Biochemist: The target is a bacterial (2Fe-2S) ferredoxin domain-containing protein, possibly just one domain of it: MNLEQLKQLKEKAQKQIALRESGKKYRVVVSMGTSGIAAGAREVMKTMLDELEKRGIESVEVAVTGEIGMVDAEPVVRVEEAGGEKTTYAKVNPEIARQIVVEHLEKGKKVESVAVGKAKEQE

The starting design is an 80-residue minibinder: SLSPGQRLYITTMRALEVVAEIARELEKIEDPTESDYLRVFEEVADKYKDDEPLHEHAIVLAADAIEEQIEALRRRLAAQ

Folding the sequences together gives this model.
């Protein structure tokens, strides 16, 4: 196997997963690299899934990535909208995860206080 | 019965265990090359090919990590 074959295999797997979730309004990507997991990304994912279920929200695809994004900014959650807009949230804890569900995914209002610009202040 | 969200969470946690298996196999190799990353990925992932949801999620998670490791290796070598 070479790197191009790996990229094609990843794209095929992503397409198969996406076929199960087609037609969603939002796609939420949780970064599950080693540093993200150590910072609590598993608990963030669980909190978001539980809150979506509690609220009966079915318009959201939740996905994970193995990419190690922003070191010292993890857990990172990216919200992708059907229109192409992307919002990145950094240093997400369970309470912020709930706020993302309630404000962004249900009401359509970004949680501006936690978006990428705020994440850089925490060094 | 499990909800769709619970099933996704469980599949994701199992897929992370597969990624950890790949990492453990790579730790056995001193100074792994790009070929070593790709070989170990293929060998471990193939073990789960009959569990299609698990296999697909493991590929996505592990491929991202492996691509980043390979890109980091290439950048380091190009800077020399």
């Amino acid at each position: 196997m070479n790197l191009e074959q790996l990229k094609q295999l990843k794209e095929k797997a992503q397409k198969q997963i996406a076929l199960r979730e087609s037609g969603k309004k939002y796609r939420v990507v949780v970064s599950m690299g080693t540093s993200g997991i150590a910072a609590g990304a598993r608990e963030v994912m669980k909190t978001m899934l539980d809150e979506l279920e509690k609220r009966g929200i079915e318009s959201v695809e939740v996905a994970v990535t193995g990419e190690i994004g922003m070191v010292d900014a993890e857990p990172v959650v990216r919200v992708e909208e059907a229109g192409g807009e992307k919002t990145t949230y950094a240093k997400v804890n369970p309470e912020i995860a709930r706020q993302i569900v309630v404000e962004h995914l249900e009401k359509g209002k970004k949680v501006e206080s936690v978006a990428v610009g705020k994440a850089k202040e925490q060094e | 019965s499990l909800s769709p969200g619970q099933r996704l969470y469980i599949t994701t946690m199992r897929a992370l265990e597969v990624v950890a298996e790949i990492a453990r196999e790579l730790e056995k190799i001193e100074d792994p090359t790009e070929s070593d990353y790709l070989r170990v990925f293929e060998e471990v992932a193939d073990k789960y090919k009959d569990d299609e949801p698990l296999h697909e999620h493991a590929i996505v998670l592990a491929a991202d990590a492996i691509e980043e490791q390979i890109e980091a290796l290439r950048r380091r070598l190009a800077a020399q």

How does it sit?

Structural biologist: The structures and the direction of every binding change are computed predictions, unconfirmed by measurement. Binder helix 1 lies against target Met45, Leu49, Val62 and Val64, and helix 2 meets the target's N-terminus. Helix 3 follows the target helix from Leu3 to Arg20 and also reaches target Thr65 and the following loop. Each round mutates the best design so far, the reference, and is compared with it.

Biochemist: What do Tyr9Phe and Glu56Gln do in the first round?

Structural biologist: Together they are predicted to strengthen binding, and both enter the reference. Binder position 9 loses its hydroxyl but keeps its ring against target Met45, Lys46 and Leu49. Binder Gln56 hydrogen-bonds to target Arg20, replacing a salt bridge. Phenylalanine may suit that largely nonpolar patch, but neither mutation can be credited alone.

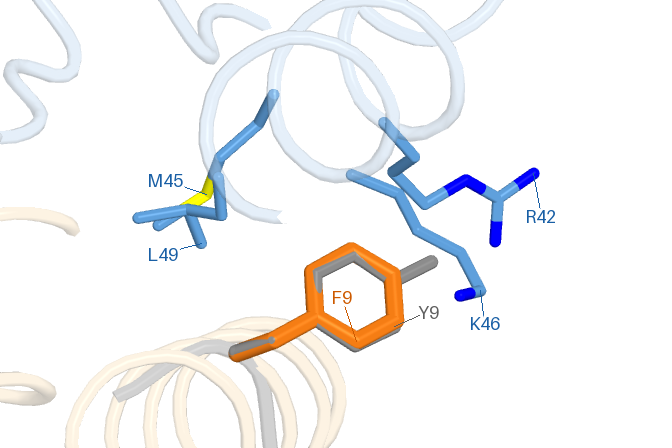
Tyr9Phe near target Met45, Lys46 and Leu49, with the old side chain gray, the new one orange and target residues blue. The close-ups each come from a single predicted structure, whose polar contacts are dashed; only those that persist from model to model count as bonds in the text.

Biochemist: What about Phe9Tyr with Val60Phe?

Structural biologist: That ranks far worse, so the reference stands. Tyrosine keeps the same neighbors. On binder helix 3, Val60 touches target Ala13 and Gln14, whereas Phe60 leaves Ala13 and spreads across Lys10, Gln14 and Ile17. Binder Leu16 also loses target Arg42. The ring may be too bulky, though the restored hydroxyl could contribute.

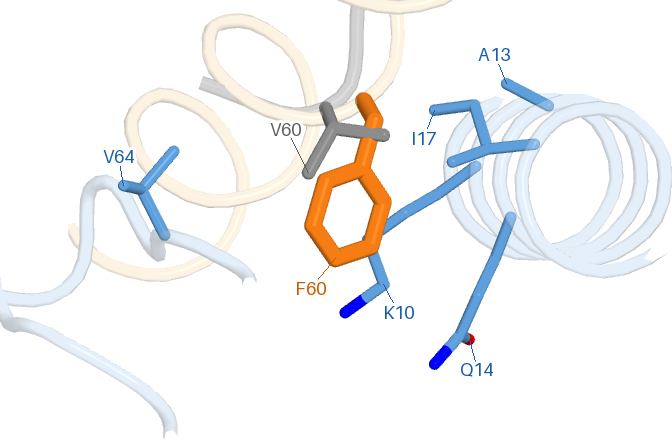
Val60Phe among target Lys10, Ala13, Gln14 and Ile17.

Biochemist: And Leu61Ser alone?

Structural biologist: It is predicted to be very damaging. Leu61, on binder helix 3, rests on target strand residues Val64 and Thr65. The variant cannot be placed reliably, but a small polar serine presumably leaves that surface uncovered.

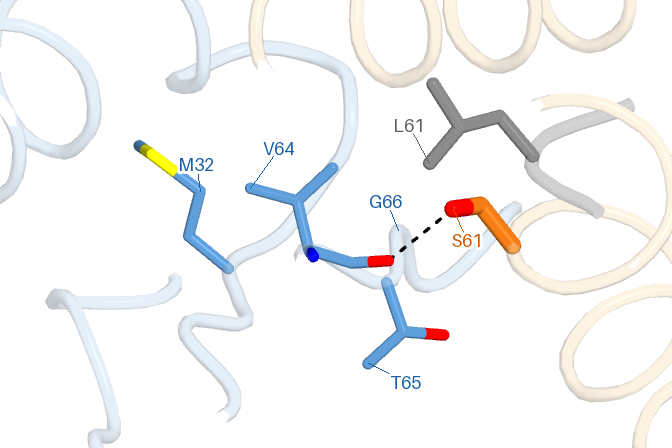
Leu61Ser beside target Met32, Val64 and Thr65.

Biochemist: How do Leu38Gln and Ile59Leu fare?

Structural biologist: They score below the reference. On binder helix 2, Gln38 gains a hydrogen bond to the backbone of target Met1 but gives up leucine's contact with Leu6. Binder Leu59 keeps target Ala13 and loses Leu9, which also parts from binder Phe41. One hydrogen bond probably cannot repay the lost nonpolar packing.

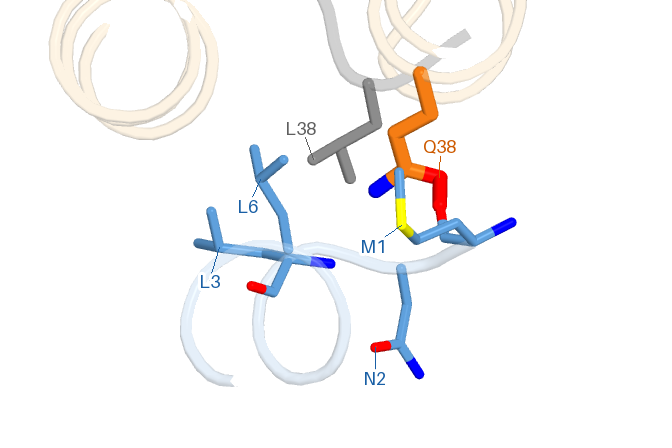
Leu38Gln with target Met1, Asn2, Leu3 and Leu6.

Biochemist: What happens with Phe41Arg and Glu42Ile?

Structural biologist: The pair is predicted to weaken binding greatly. Phe41, on binder helix 2, covers target Met1, Leu6 and Leu9, while arginine finds no lasting partner. Binder position 42 touches target Met1 either way. A charge seems poorly suited to this greasy patch, though this round alone cannot separate the mutations.

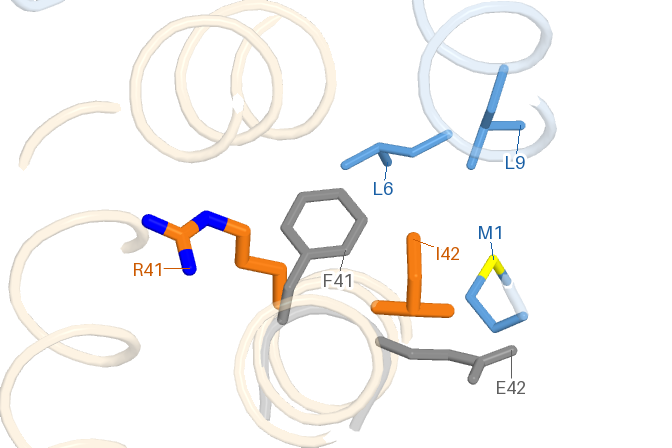
Phe41Arg and Glu42Ile facing target Met1, Leu6 and Leu9.

Biochemist: And Leu38Ser with Val60Gln?

Structural biologist: By the model, that design is much less likely to bind. It replaces nonpolar side chains at two sites, one against target Met1, Asn2 and Leu6, the other against Ala13 and Gln14. Lost hydrophobic packing is plausible, but the variant's placement is too uncertain to describe new contacts.

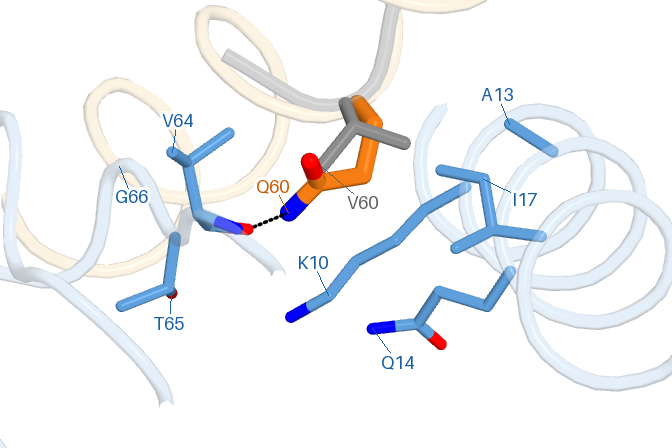
Val60Gln near target Lys10, Ala13, Gln14 and Ile17.

Biochemist: Where do Ala63Met and Glu68Ser land?

Structural biologist: They score far below the reference. Binder Ala63 sits against target Leu6 and Lys10. Methionine adds target Lys7, but binder Leu38 and Phe41 both lose target Met1, and Phe41 loses target Leu9. Binder Ser68 drops glutamate's faint contact with target Gly66 and Ile68. Extra bulk at 63 may pry the target's N-terminus away from helix 2, although its effect is not isolated.

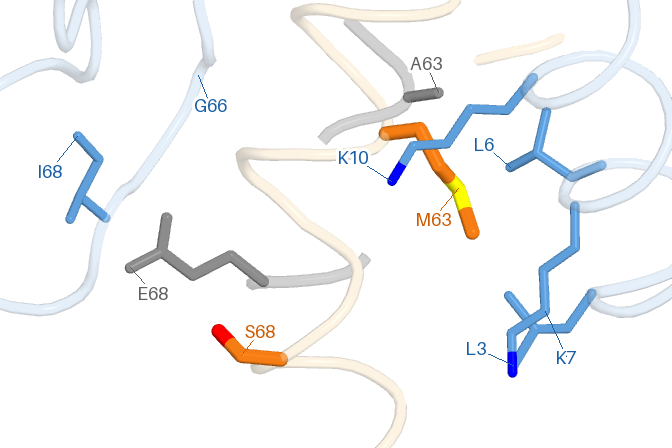
Ala63Met and Glu68Ser with target Leu6, Lys7, Lys10, Gly66 and Ile68.

Biochemist: What of Phe9Gln plus Glu67Asp?

Structural biologist: They are predicted to be strongly damaging. The binder loses its ring against target Met45, Lys46 and Leu49, and the acid that pairs with target Lys10 becomes shorter. Either could matter, and no dependable arrangement emerges to show what the replacements do.

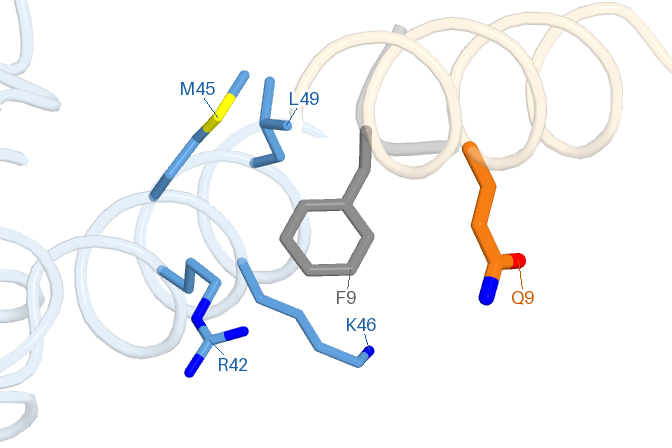
Phe9Gln, laid onto the earlier design's pose, near target Met45, Lys46 and Leu49.

Biochemist: And Thr12Ile alone?

Structural biologist: It is predicted to be advantageous and joins Phe9 and Gln56 in the reference. This helix 1 position contacts target Met45 and Val64 before and after. Isoleucine keeps threonine's branched shape while replacing the hydroxyl with hydrocarbon, which probably matches those nonpolar neighbors better.

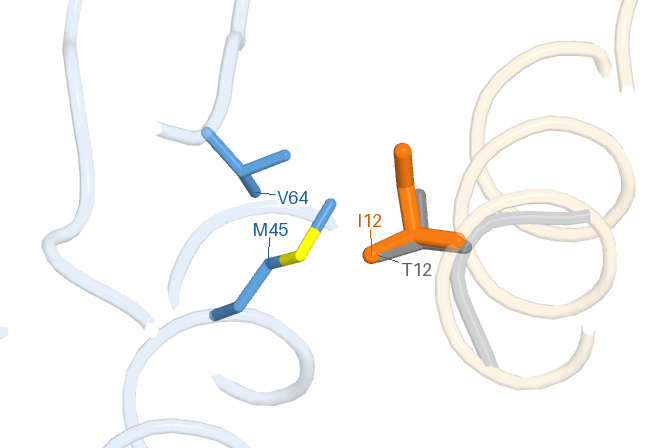
Thr12Ile against target Met45 and Val64.

Biochemist: How about Glu42Met with Val60Asp?

Structural biologist: That ranks far worse and is dropped. Binder Met42 keeps target Met1 and adds Leu9. Binder Asp60 hydrogen-bonds to target Gln14 and touches Ile17, but loses Ala13. Partly burying a charge may be costly. The phenylalanine, glutamine and aspartate variants all fit a preference for something compact and nonpolar at 60, though each carries a second mutation.

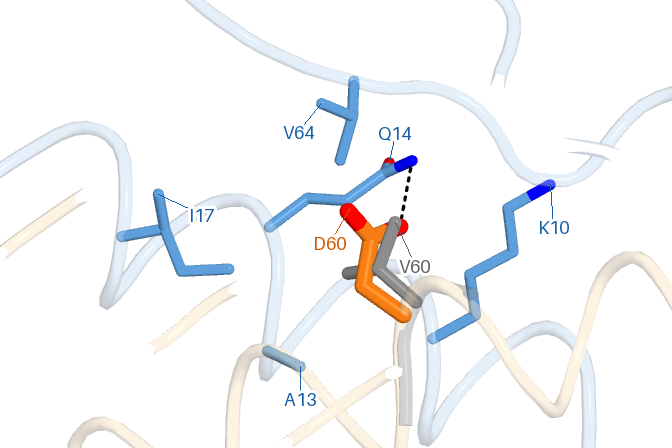
Val60Asp among target Ala13, Gln14 and Ile17.

Biochemist: What do Glu34Tyr and Arg74Met give?

Structural biologist: They are predicted to weaken binding sharply. Both original binder residues only graze target Leu3. Tyr34, on helix 2, meets target Asn2 and hydrogen-bonds to the Leu3 backbone. On helix 3, Met74 holds no contact and Ile70 loses target Leu3. These changes do not readily explain so large a drop.

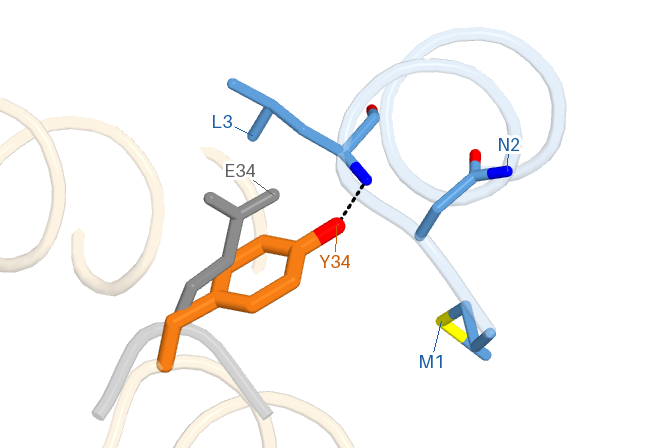
Glu34Tyr beside target Met1, Asn2 and Leu3.

Biochemist: And Glu42Ile by itself?

Structural biologist: It is predicted to be tolerated, ranking about level, so the reference keeps Glu42. Either side chain lies against target Met1, and binder Glu68 picks up target Ile68. This points to Phe41Arg as the likely cause of the earlier pair's large loss.

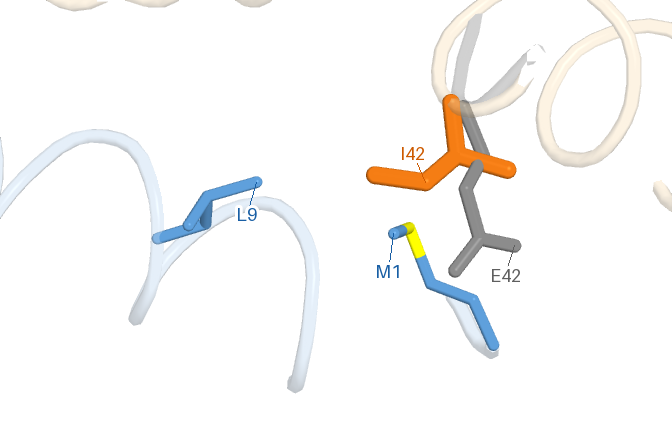
Glu42Ile near target Met1 and Leu9.

Biochemist: What about Gln56Glu with Glu71Gly?

Structural biologist: That scores above the reference, and both are carried forward. Binder Glu56 regains its salt bridge to target Arg20 and lies against Gln16 and Ile17, where glutamine makes hydrogen bonds to Gln16 and Arg20. Gly71 removes a helix 3 side chain that only brushes target Leu3. Binder Asp64 also gains a hydrogen bond to the backbone of target Glu67. The charge pair may help, but the first round ranks better while removing it, so the credit is unresolved.

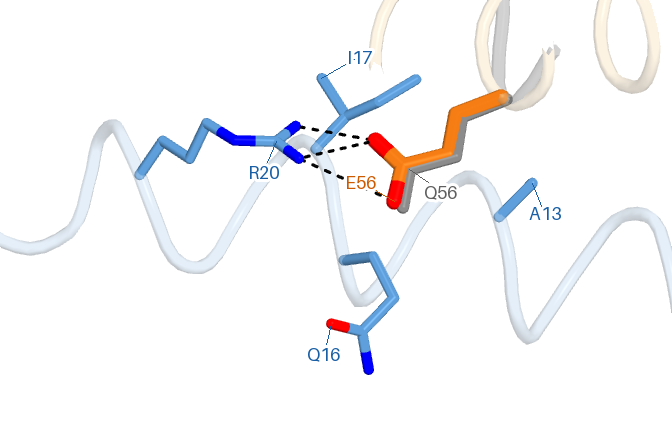
Gln56Glu with target Gln16, Ile17 and Arg20.

Biochemist: How does Asp64Leu do?

Structural biologist: It ranks worse. Binder Asp64, on helix 3, forms a salt bridge with target Lys10 and hydrogen bonds to Thr65 and the backbone of Gly66 and Glu67. Leucine merely leans on target Lys10 and Thr65, and binder Leu61 loses Thr65. That polar network apparently outweighs any repulsion between the aspartate and target Glu67.

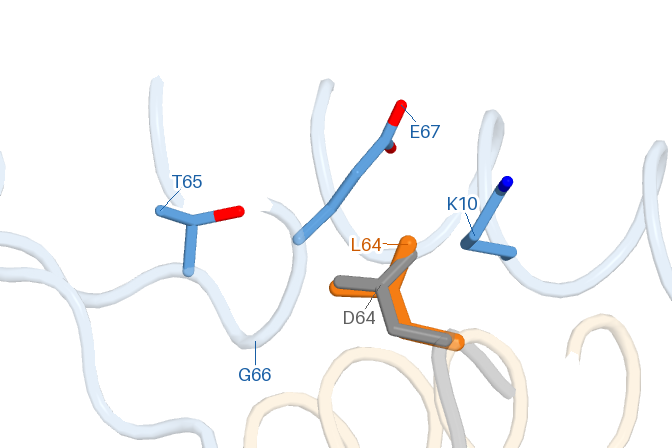
Asp64Leu among target Lys10, Thr65, Gly66 and Glu67.

Biochemist: And the binder mutations Glu52Asp and Glu67Gln?

Structural biologist: They are predicted to be tolerated, with essentially no change, and are not kept. Either acid at 52 only skims target Arg20, while position 67 exchanges target Lys7 for Leu6. The charge at binder 67 seems dispensable in this reference.

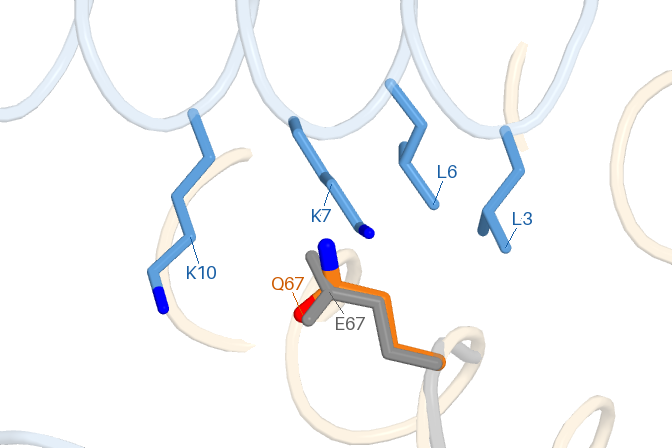
Glu67Gln near target Leu6, Lys7 and Lys10.

Biochemist: What comes of Asp64His with Arg74Ile?

Structural biologist: The model makes that design far less likely to bind. The binder shifts on the target, and neither new side chain settles against it. Since binder Arg74 hardly reaches target Leu3, losing aspartate's polar network is the likelier cause, consistent with Asp64Leu.

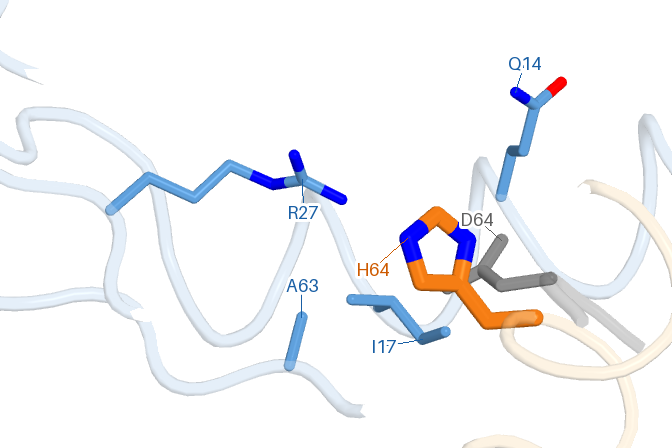
Asp64His, with the old binder laid onto the new pose, near target Gln14, Ile17, Arg27 and Ala63.

Biochemist: And Phe9Ile with Glu67Arg?

Structural biologist: They rank far worse. Binder Ile9 keeps target Lys46 and Leu49 but loses Met45, as does binder Leu8. Binder Arg67 leaves target Lys7 and forms a salt bridge with target Glu67, but approaches the positive Lys10. Both poorer coverage of Met45 and charge repulsion could contribute.

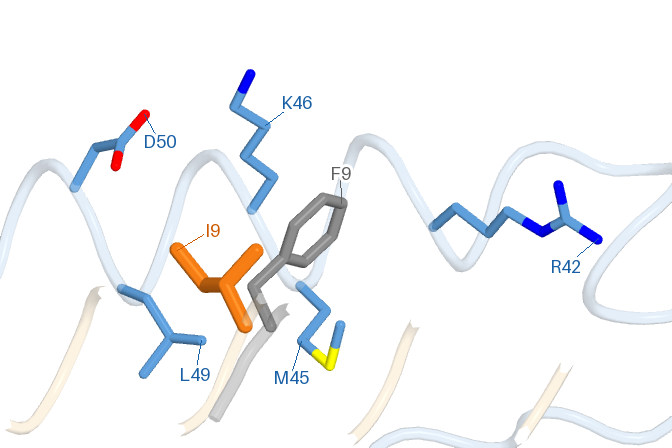
Phe9Ile beside target Met45, Lys46 and Leu49.

Biochemist: How do Gly5Glu and Leu16Lys fare?

Structural biologist: They are predicted to be very damaging. On binder helix 1, Gly5 lightly touches target Leu49, and Leu16 rests on Ile37 and Arg42. Neither replacement keeps a stable contact. Binder Ser3 also loses its hydrogen bond to target Glu53, and binder Leu8 loses target Met45 and Val62. Lysine may be repelled by Arg42, or glutamate may crowd the helix's start.

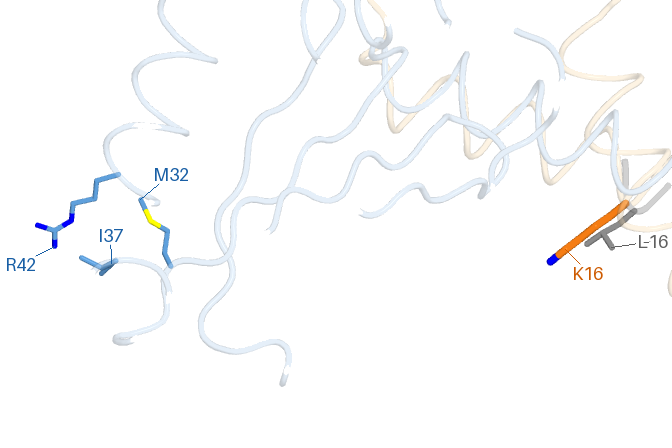
Leu16Lys near target Met32, Ile37 and Arg42.

Biochemist: Which design is best overall?

Structural biologist: The one carrying Tyr9Phe, Thr12Ile and Glu71Gly, with position 56 back to glutamate. It ranks far better than the start, and its interface is predicted with confidence. Its sequence is: SLSPGQRLFITIMRALEVVAEIARELEKIEDPTESDYLRVFEEVADKYKDDEPLHEHAIVLAADAIEEQIGALRRRLAAQ

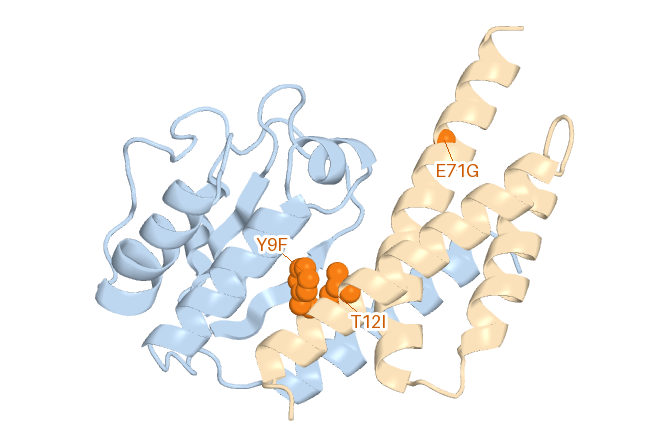
The whole final complex, with the target pale blue, the binder pale orange and side chains that differ from the start as orange spheres.

Biochemist: So what does this target want from a binder?

Structural biologist: The predictions favor nonpolar coverage of two surfaces. Binder Leu8, Phe9, Ile12, Leu16 and Leu61 cover the region around target Ile37, Met45 and Val64, with single mutations supporting isoleucine at 12 and leucine at 61. Binder Leu38, Phe41 and Ile59 cover the target's N-terminal helix, while compact Val60 and Ala63 appear to let it lie close, though that evidence comes from paired mutations.

Among polar residues, they favor binder Asp64 between target Lys10 and the loop after Thr65, and accept glutamate or glutamine at 56, facing target Arg20. Binder positions 42, 52 and 67 allow some variation. The predictions argue against polar or charged replacements at the nonpolar anchors, extra bulk at 60 or 63, and trading the hydrogen bonds of Asp64 for hydrophobic contact.